One leucine in a helix of the target lies beneath a cluster of aromatic and aliphatic side chains from the starting binder, and the site spreads from it across neighbouring helices and loops. The target is a DUF433 domain-containing protein from Gammaproteobacteria, and the binder is a nanobody. All structures and binding effects here are computed rather than measured.

Target: MQEDQLLKRITVDPAMFGGKPIIRGRRLAVEHVLGMLAAGDDIETLLEGYPWLQREDVLACLAHAHAPSQPANSNPTPNASESNPWK

Starting nanobody: EVQLVESGGGLVQAGGSLRLSCAASGFTVSKAVSYWYRQAPGKEREWVAAILRKGETLYADSVKGRFTISRDNSKNTVYLQMNSLKPEDTAVYYCNVLIARSGGGFSSYWGQGTQVTVSS

Here is the predicted structure of the unmutated complex.
């Protein structure tokens, strides 16, 4: 599946999580998926925990440009991002 | 302090190969999700590959079968082996890591990038 088609799985609803990127209008944000992966879960564990979630949804989260899941950490740059070359 | 330093980029002819390295310090690569992204001039950045903490690897369709992400824990380094290179692979390649925080969530760190140029 091409990246453009994957990224269409990422939606925004102002009423959910303050407008953070979410998956296909559901109450699961991109940052939540990335956080579970960072914590050591594999994709199969995520799919078991969210029966509606598809592997392509996880790939979409990986393909999505992302900011840290909370305000800039203790090592900020002048542009208030961590080390993000696009900002 | 977390730092990522990419290297291994350069000029190569179509069909050739390069191996990119992302030398990490300030954390252990086996405890992070590691990514490669790329950005060509005038284009948005594009995800290339990821390696999860347990070692599962994932690839964008555009590079599947040609690129291989790996890591060497003894050298604390993430690699991207790029074979069968095409002119459309020309871009600055960035290493990115996601590191879990003890209170939940994650921090994200990027390297400075390394240029790959594929001539036809």
């Amino acid at each position: 599946m091409q990246e453009d088609q994957l990224l269409k799985r990422i939606t925004v609803d102002p009423a959910m999580f303050g407008g953070k990127p979410i998956i296909r209008g559901r109450r699961l944000a991109v940052e939540h998926v990335l956080g579970m992966l960072a914590a050591g879960d594999d994709i199969e564990t995520l799919l078991e925990g969210y029966p509606w979630l598809q592997r392509e949804d996880v790939l979409a989260c990986l393909a999505h440009a992302h900011a840290p899941s909370q305000p800039a950490n203790s090592n900020p740059t002048p542009n208030a991002s961590e080390s993000n070359p696009w900002k | 302090e977390v730092q990522l330093v990419e290297s291994g980029g350069g000029l190569v002819q179509a069909g050739g190969s390069l191996r990119l390295s992302c030398a990490a310090s300030g954390f252990t690569v086996s405890k992070a999700v590691s990514y490669w992204y790329r950005q060509a001039p005038g284009k948005e950045r594009e995800w290339v590959a990821a390696i999860l903490r347990k070692g599962e690897t994932l690839y964008a369709d555009s590079v599947k079968g040609r690129f291989t992400i790996s890591r060497d824990n003894s050298k604390n380094t993430v690699y991207l082996q790029m074979n069968s290179l095409k002119p459309e692979d020309t871009a600055v390649y960035y290493c990115n890591v996601l590191i879990a925080r003890s209170g939940g969530g994650f921090s994200s760190y990027w390297g400075q990038g390394t240029q790959v140029t594929v001539s036809s």

Numbering runs sequentially along each chain, without an antibody scheme. That leucine is target L62, met by binder Y35, Y37, W47 and L58. Each variant is built on the incumbent, the best design so far, and compared with it.

## Variant 1: K54L

The predicted verdict on K54L is a large loss. In CDR2, binder K54 only grazes target G40 and D42, while leucine rests against D42 in a shifted pose. The likely cost is trading a positive charge for a hydrocarbon beside a carboxylate. Lysine stays.

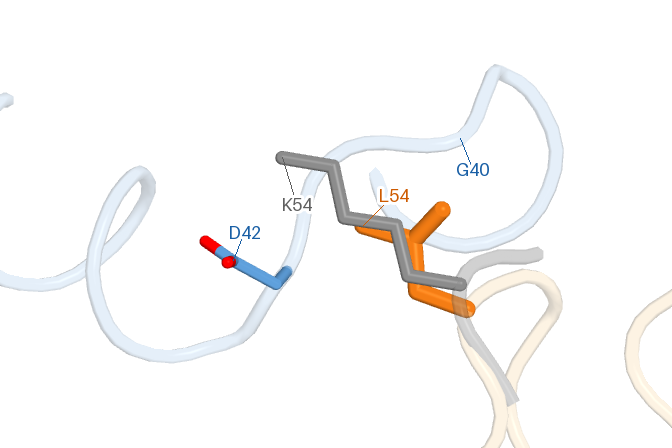
K54L near target G40 and D42, with the old side chain gray, the new one orange and target residues blue. Only one of the repeated predictions is pictured each time, with dashes for its possible hydrogen bonds; a bond that most other predictions lack is treated as absent in the text.

## Variant 2: L58V

The binder with L58V is predicted to be comparable to the incumbent. This CDR2 leucine lies against target I43, L59 and L62. Valine keeps only L59, the pose moves, and binder L52 loses target L37. A smaller hydrophobic residue seems tolerable but offers no advantage, so leucine remains.

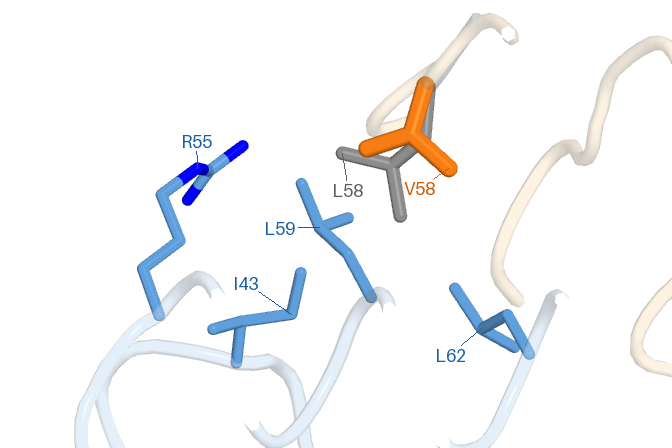
L58V with target I43, R55, L59 and L62.

## Variant 3: F106T

For F106T, the computed call is worse. The CDR3 phenylalanine covers target E31, L34 and G35, whereas threonine merely brushes G35, A38 and T77. Binder L98 picks up target A38 as the pose shifts, but this apparently cannot replace a broad ring lying on the helix. F106 is retained.

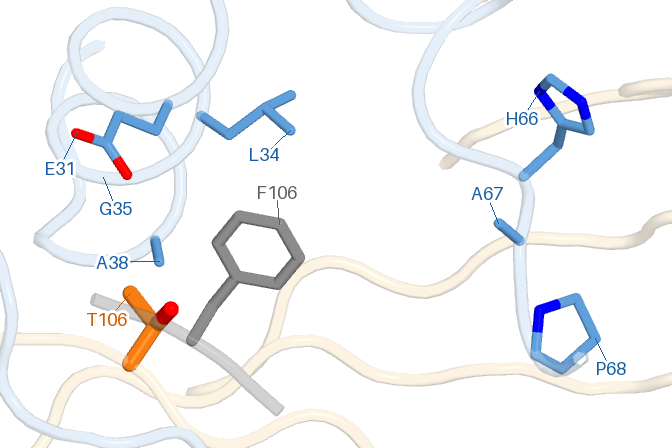
F106T with target E31, L34, G35, A38 and H66 to P68.

## Variant 4: S107R

S107R produces predicted binding equivalent to the incumbent's. The pose changes, but neither side chain at this CDR3 position holds a steady contact with the target. The added charge finds no lasting partner and is not kept.

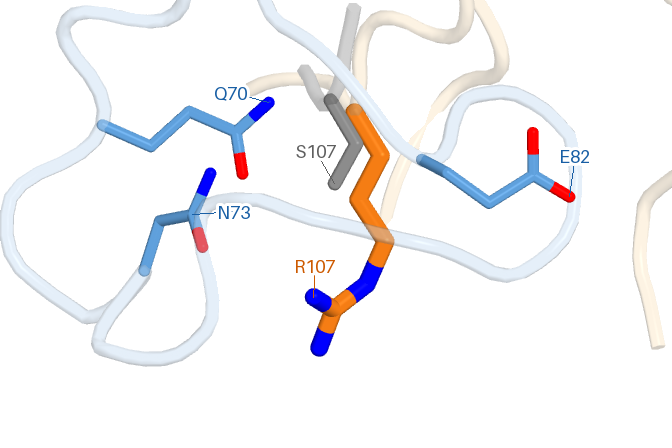
S107R with target Q70, N73 and E82.

## Variant 5: S108K

Swapping in S108K is expected to leave an equally good binder. In CDR3, serine skims target S83; lysine hydrogen-bonds to the backbone of target A67, lies against P68 and S69, and bonds to S69 through its own backbone. Binder W47 gains a backbone hydrogen bond to target E3 and binder W110 reaches target P68, but binder Y35 loses target L62. More contacts need not mean a better design, and serine stays.

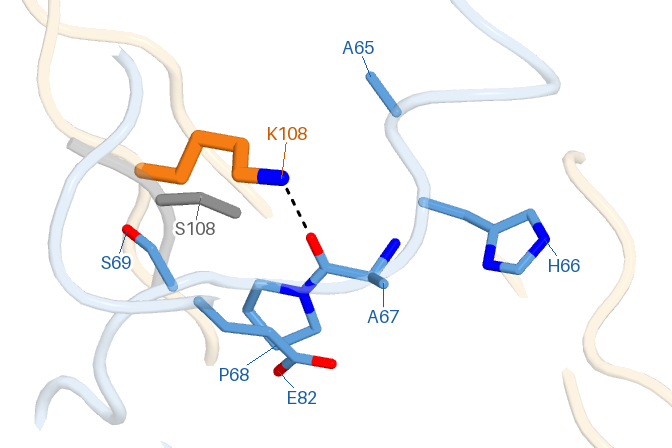
S108K with target A65 to S69 and E82.

## Variant 6: R101E

Under R101E, predicted affinity moves downward. Neither residue at this CDR3 position touches the target steadily, and binder W110 even gains target H66 in the altered pose. The contacts do not explain the loss, though the charge reversal may be unfavorable near an acidic target. Arginine is kept.

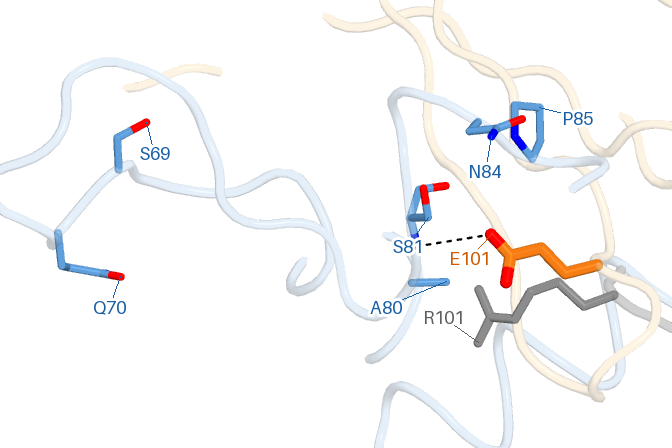
R101E with target S69, Q70, A80, S81, N84 and P85.

## Variant 7: Y109S

The modelled verdict on Y109S is neutral. This CDR3 position has no stable target contact before or after. Binder Y35 loses its packing on target L62, and binder Y37 its hydrogen bond to the L62 backbone, without evident cost. The incumbent stands.

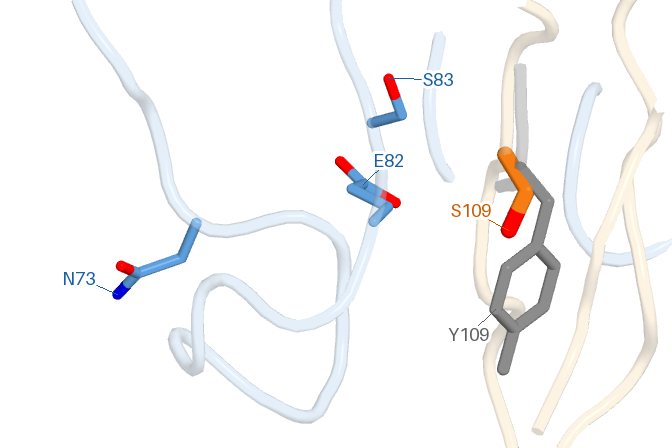
Y109S with target N73, E82 and S83.

## Variant 8: L98Q

The binder with L98Q is predicted to be stronger than the incumbent. The CDR3 leucine sits against target L34; glutamine only lightly touches L34, A38 and H66. The binder resettles, bringing its framework W110 onto target H66. A polar side chain may suit this spot between helix and loop, although its own contacts hardly explain the gain. L98Q is carried forward.

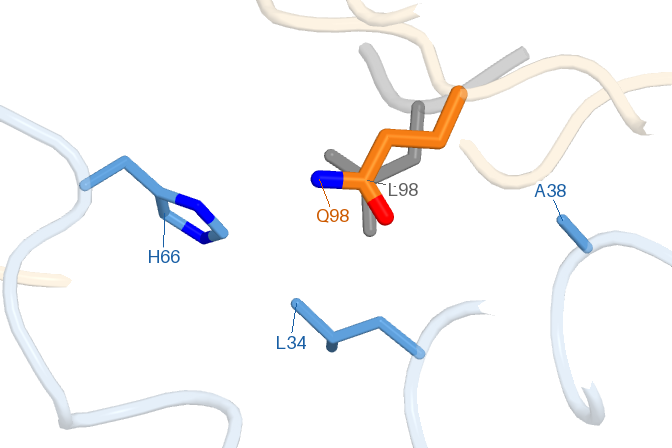
L98Q with target L34, A38 and H66.

## Variant 9: L52K

For L52K, the predicted call is much worse. Binder L52, in CDR2, meets target L37, and with lysine the complex cannot be modelled reliably. Despite acidic target residues nearby, this position probably needs a hydrophobic partner for L37. Leucine stays.

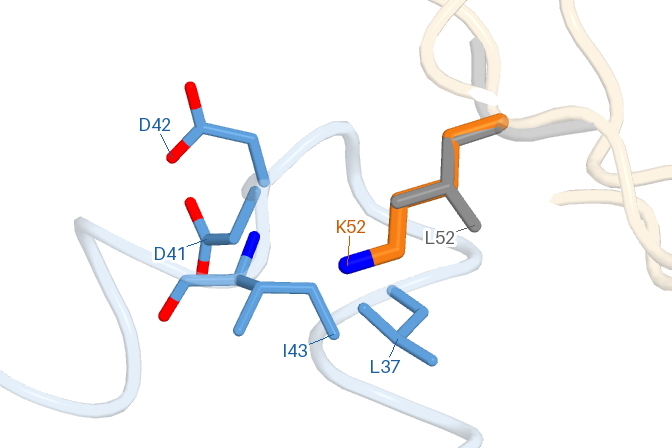
L52K laid onto the earlier pose, with target L37, D41, D42 and I43.

## Variant 10: I99M

I99M yields computed binding on a par with the incumbent's. Both side chains at this CDR3 position only graze target A38. The pose shifts and binder A100 gains target A39, to no clear benefit, so isoleucine remains.

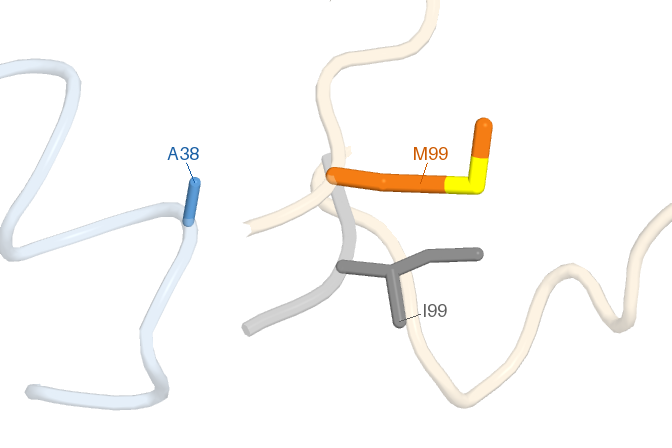
I99M beside target A38.

## Variant 11: F106L

Swapping in F106L is expected to leave a weaker binder. In the incumbent, the ring spans target E31, L34, G35 and A38. Leucine holds only L34, and binder W110 slips off target H66 as the pose moves. Together with F106T, this suggests that the position needs breadth as well as hydrophobicity: glycine leaves a flat place on the helix that a ring can cover. Phenylalanine stays.

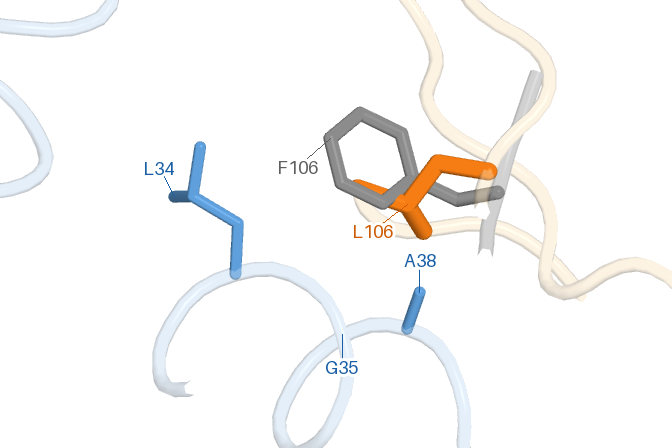
F106L with target L34, G35 and A38, the old binder laid onto the new pose.

## Variant 12: L58W

Under L58W, predicted affinity falls steeply. Leucine here contacts target I43 and L59; tryptophan adds R55 and L62 but shifts the pose. Since valine is tolerated, the likely problem is too much bulk for the space between these helices. The substitution is dropped.

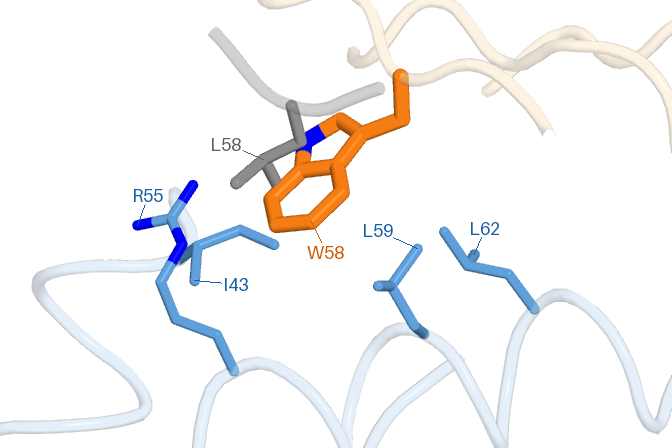
L58W with target I43, R55, L59 and L62.

## Variant 13: I99Q

The computed verdict on I99Q is neutral. Glutamine, like isoleucine and methionine, just brushes target A38, while the pose shifts and binder W110 loses target H66. Polarity seems to matter little at so marginal a contact, and the incumbent is unchanged.

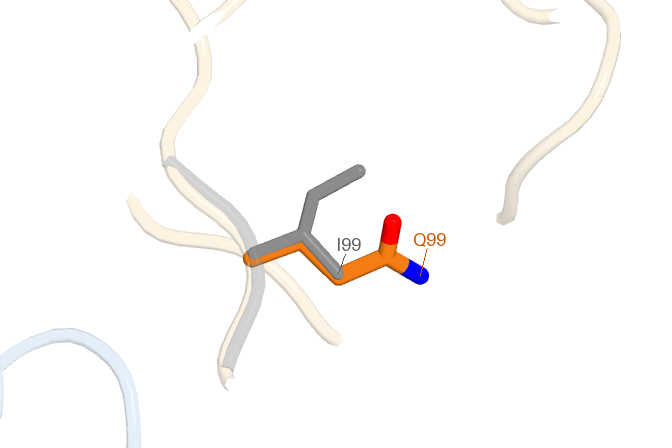
I99Q with the old binder laid onto the new pose and no target residue close enough to draw.

## Variant 14: Q98R

The binder with Q98R is predicted to hold the target more strongly than the incumbent does. Glutamine's glancing contacts with target L34, A38 and H66 give way to a hydrogen bond from arginine to the backbone of target A65. In the new pose the framework joins in: binder Y37 also bonds to the A65 backbone, binder E44 hydrogen-bonds to target H66, and binder W110 meets target A67. Across leucine, glutamine and arginine, the trend suggests a preference for a long hydrogen-bond donor that reaches this loop. Q98R is carried forward.

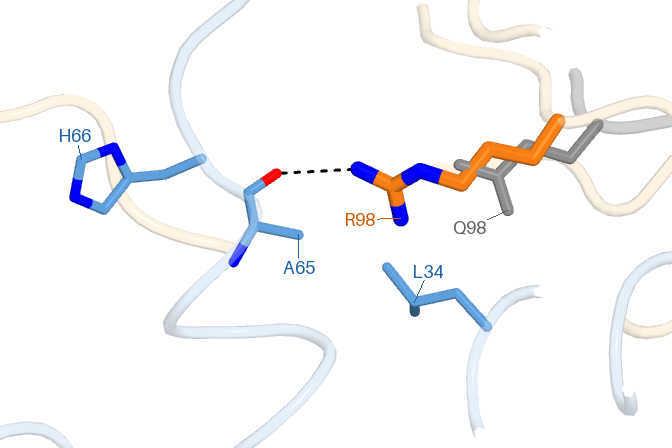
Q98R with target L34, A65 and H66.

## Variant 15: R53F

For R53F, the modelled call is far worse. This CDR2 arginine hydrogen-bonds to the backbone of target A38 and A39 and lies along A39 and G40. With phenylalanine, no dependable pose emerges. The end of a helix exposes carbonyl oxygens, which arginine can satisfy and a phenyl ring cannot, plausibly explaining the drop. R53 stays.

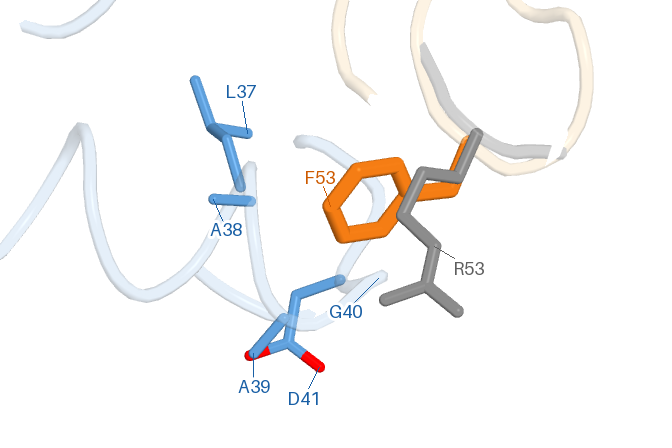
R53F laid onto the earlier pose, with target L37 to D41.

## Variant 16: V33F

V33F produces much looser predicted binding than the incumbent's. The small CDR1 valine fits against target L37, whereas phenylalanine leaves the binder's placement uncertain. Both are hydrophobic, so crowding against the helix is the likely cause. Valine is retained.

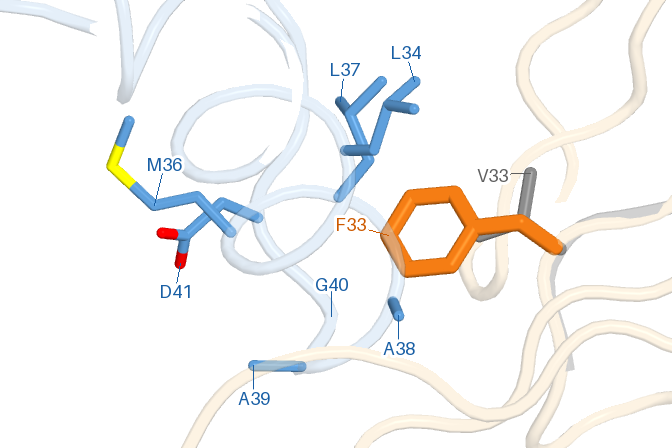
V33F laid onto the earlier pose, with target L34 and M36 to D41.

## Variant 17: E56Y

Swapping in E56Y is expected to leave a far weaker binder. The CDR2 glutamate forms a salt bridge with target R55 and a hydrogen bond to the backbone of target I43, despite the like charges of target D42 and E44 nearby. Tyrosine gives no trustworthy pose. Losing the salt bridge while adding bulk presumably outweighs any relief from repulsion, and glutamate stays.

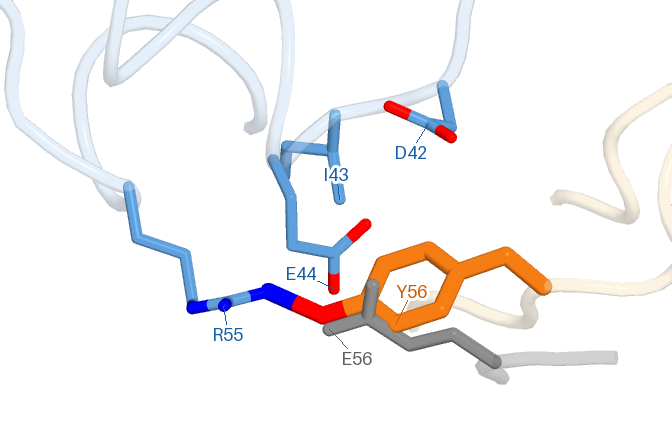
E56Y with target D42, I43, E44 and R55.

## What the target asks of a binder

The best design is variant 14, which differs from the start only by L98R, reached by way of glutamine. It is predicted to bind far better than the starting nanobody, with a confidently modelled interface.

Final design: EVQLVESGGGLVQAGGSLRLSCAASGFTVSKAVSYWYRQAPGKEREWVAAILRKGETLYADSVKGRFTISRDNSKNTVYLQMNSLKPEDTAVYYCNVRIARSGGGFSSYWGQGTQVTVSS

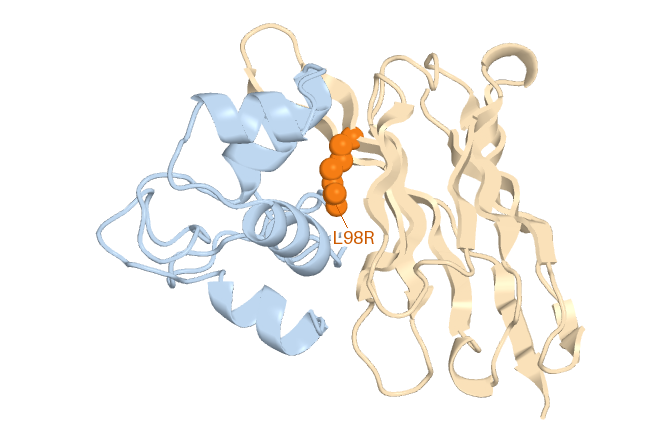
The final complex, with the target pale blue, the binder pale orange and the changed side chain as orange spheres.

The predictions favor hydrophobic side chains sized to the target's helices: small V33 and aliphatic L52 against target L37, a modest residue at binder position 58 against target L59, and the broad ring of F106 over target L34 and G35. Binder Y35, Y37 and W47 surround target L62, though no substitution tests them.

Around this patch, they favor polar partners. Binder R53 and R98 bond to exposed target backbone at A38, A39 and A65, binder E56 pairs with target R55, and binder K54 sits beside target D42. Binder positions 99 and 107 to 109 accept the changes tried without benefit.

The predictions argue against large rings at binder positions 33 and 58, lysine at 52, a smaller residue at 106, uncharged replacements like those tried at 53, 54 and 56, and charge reversal at 101.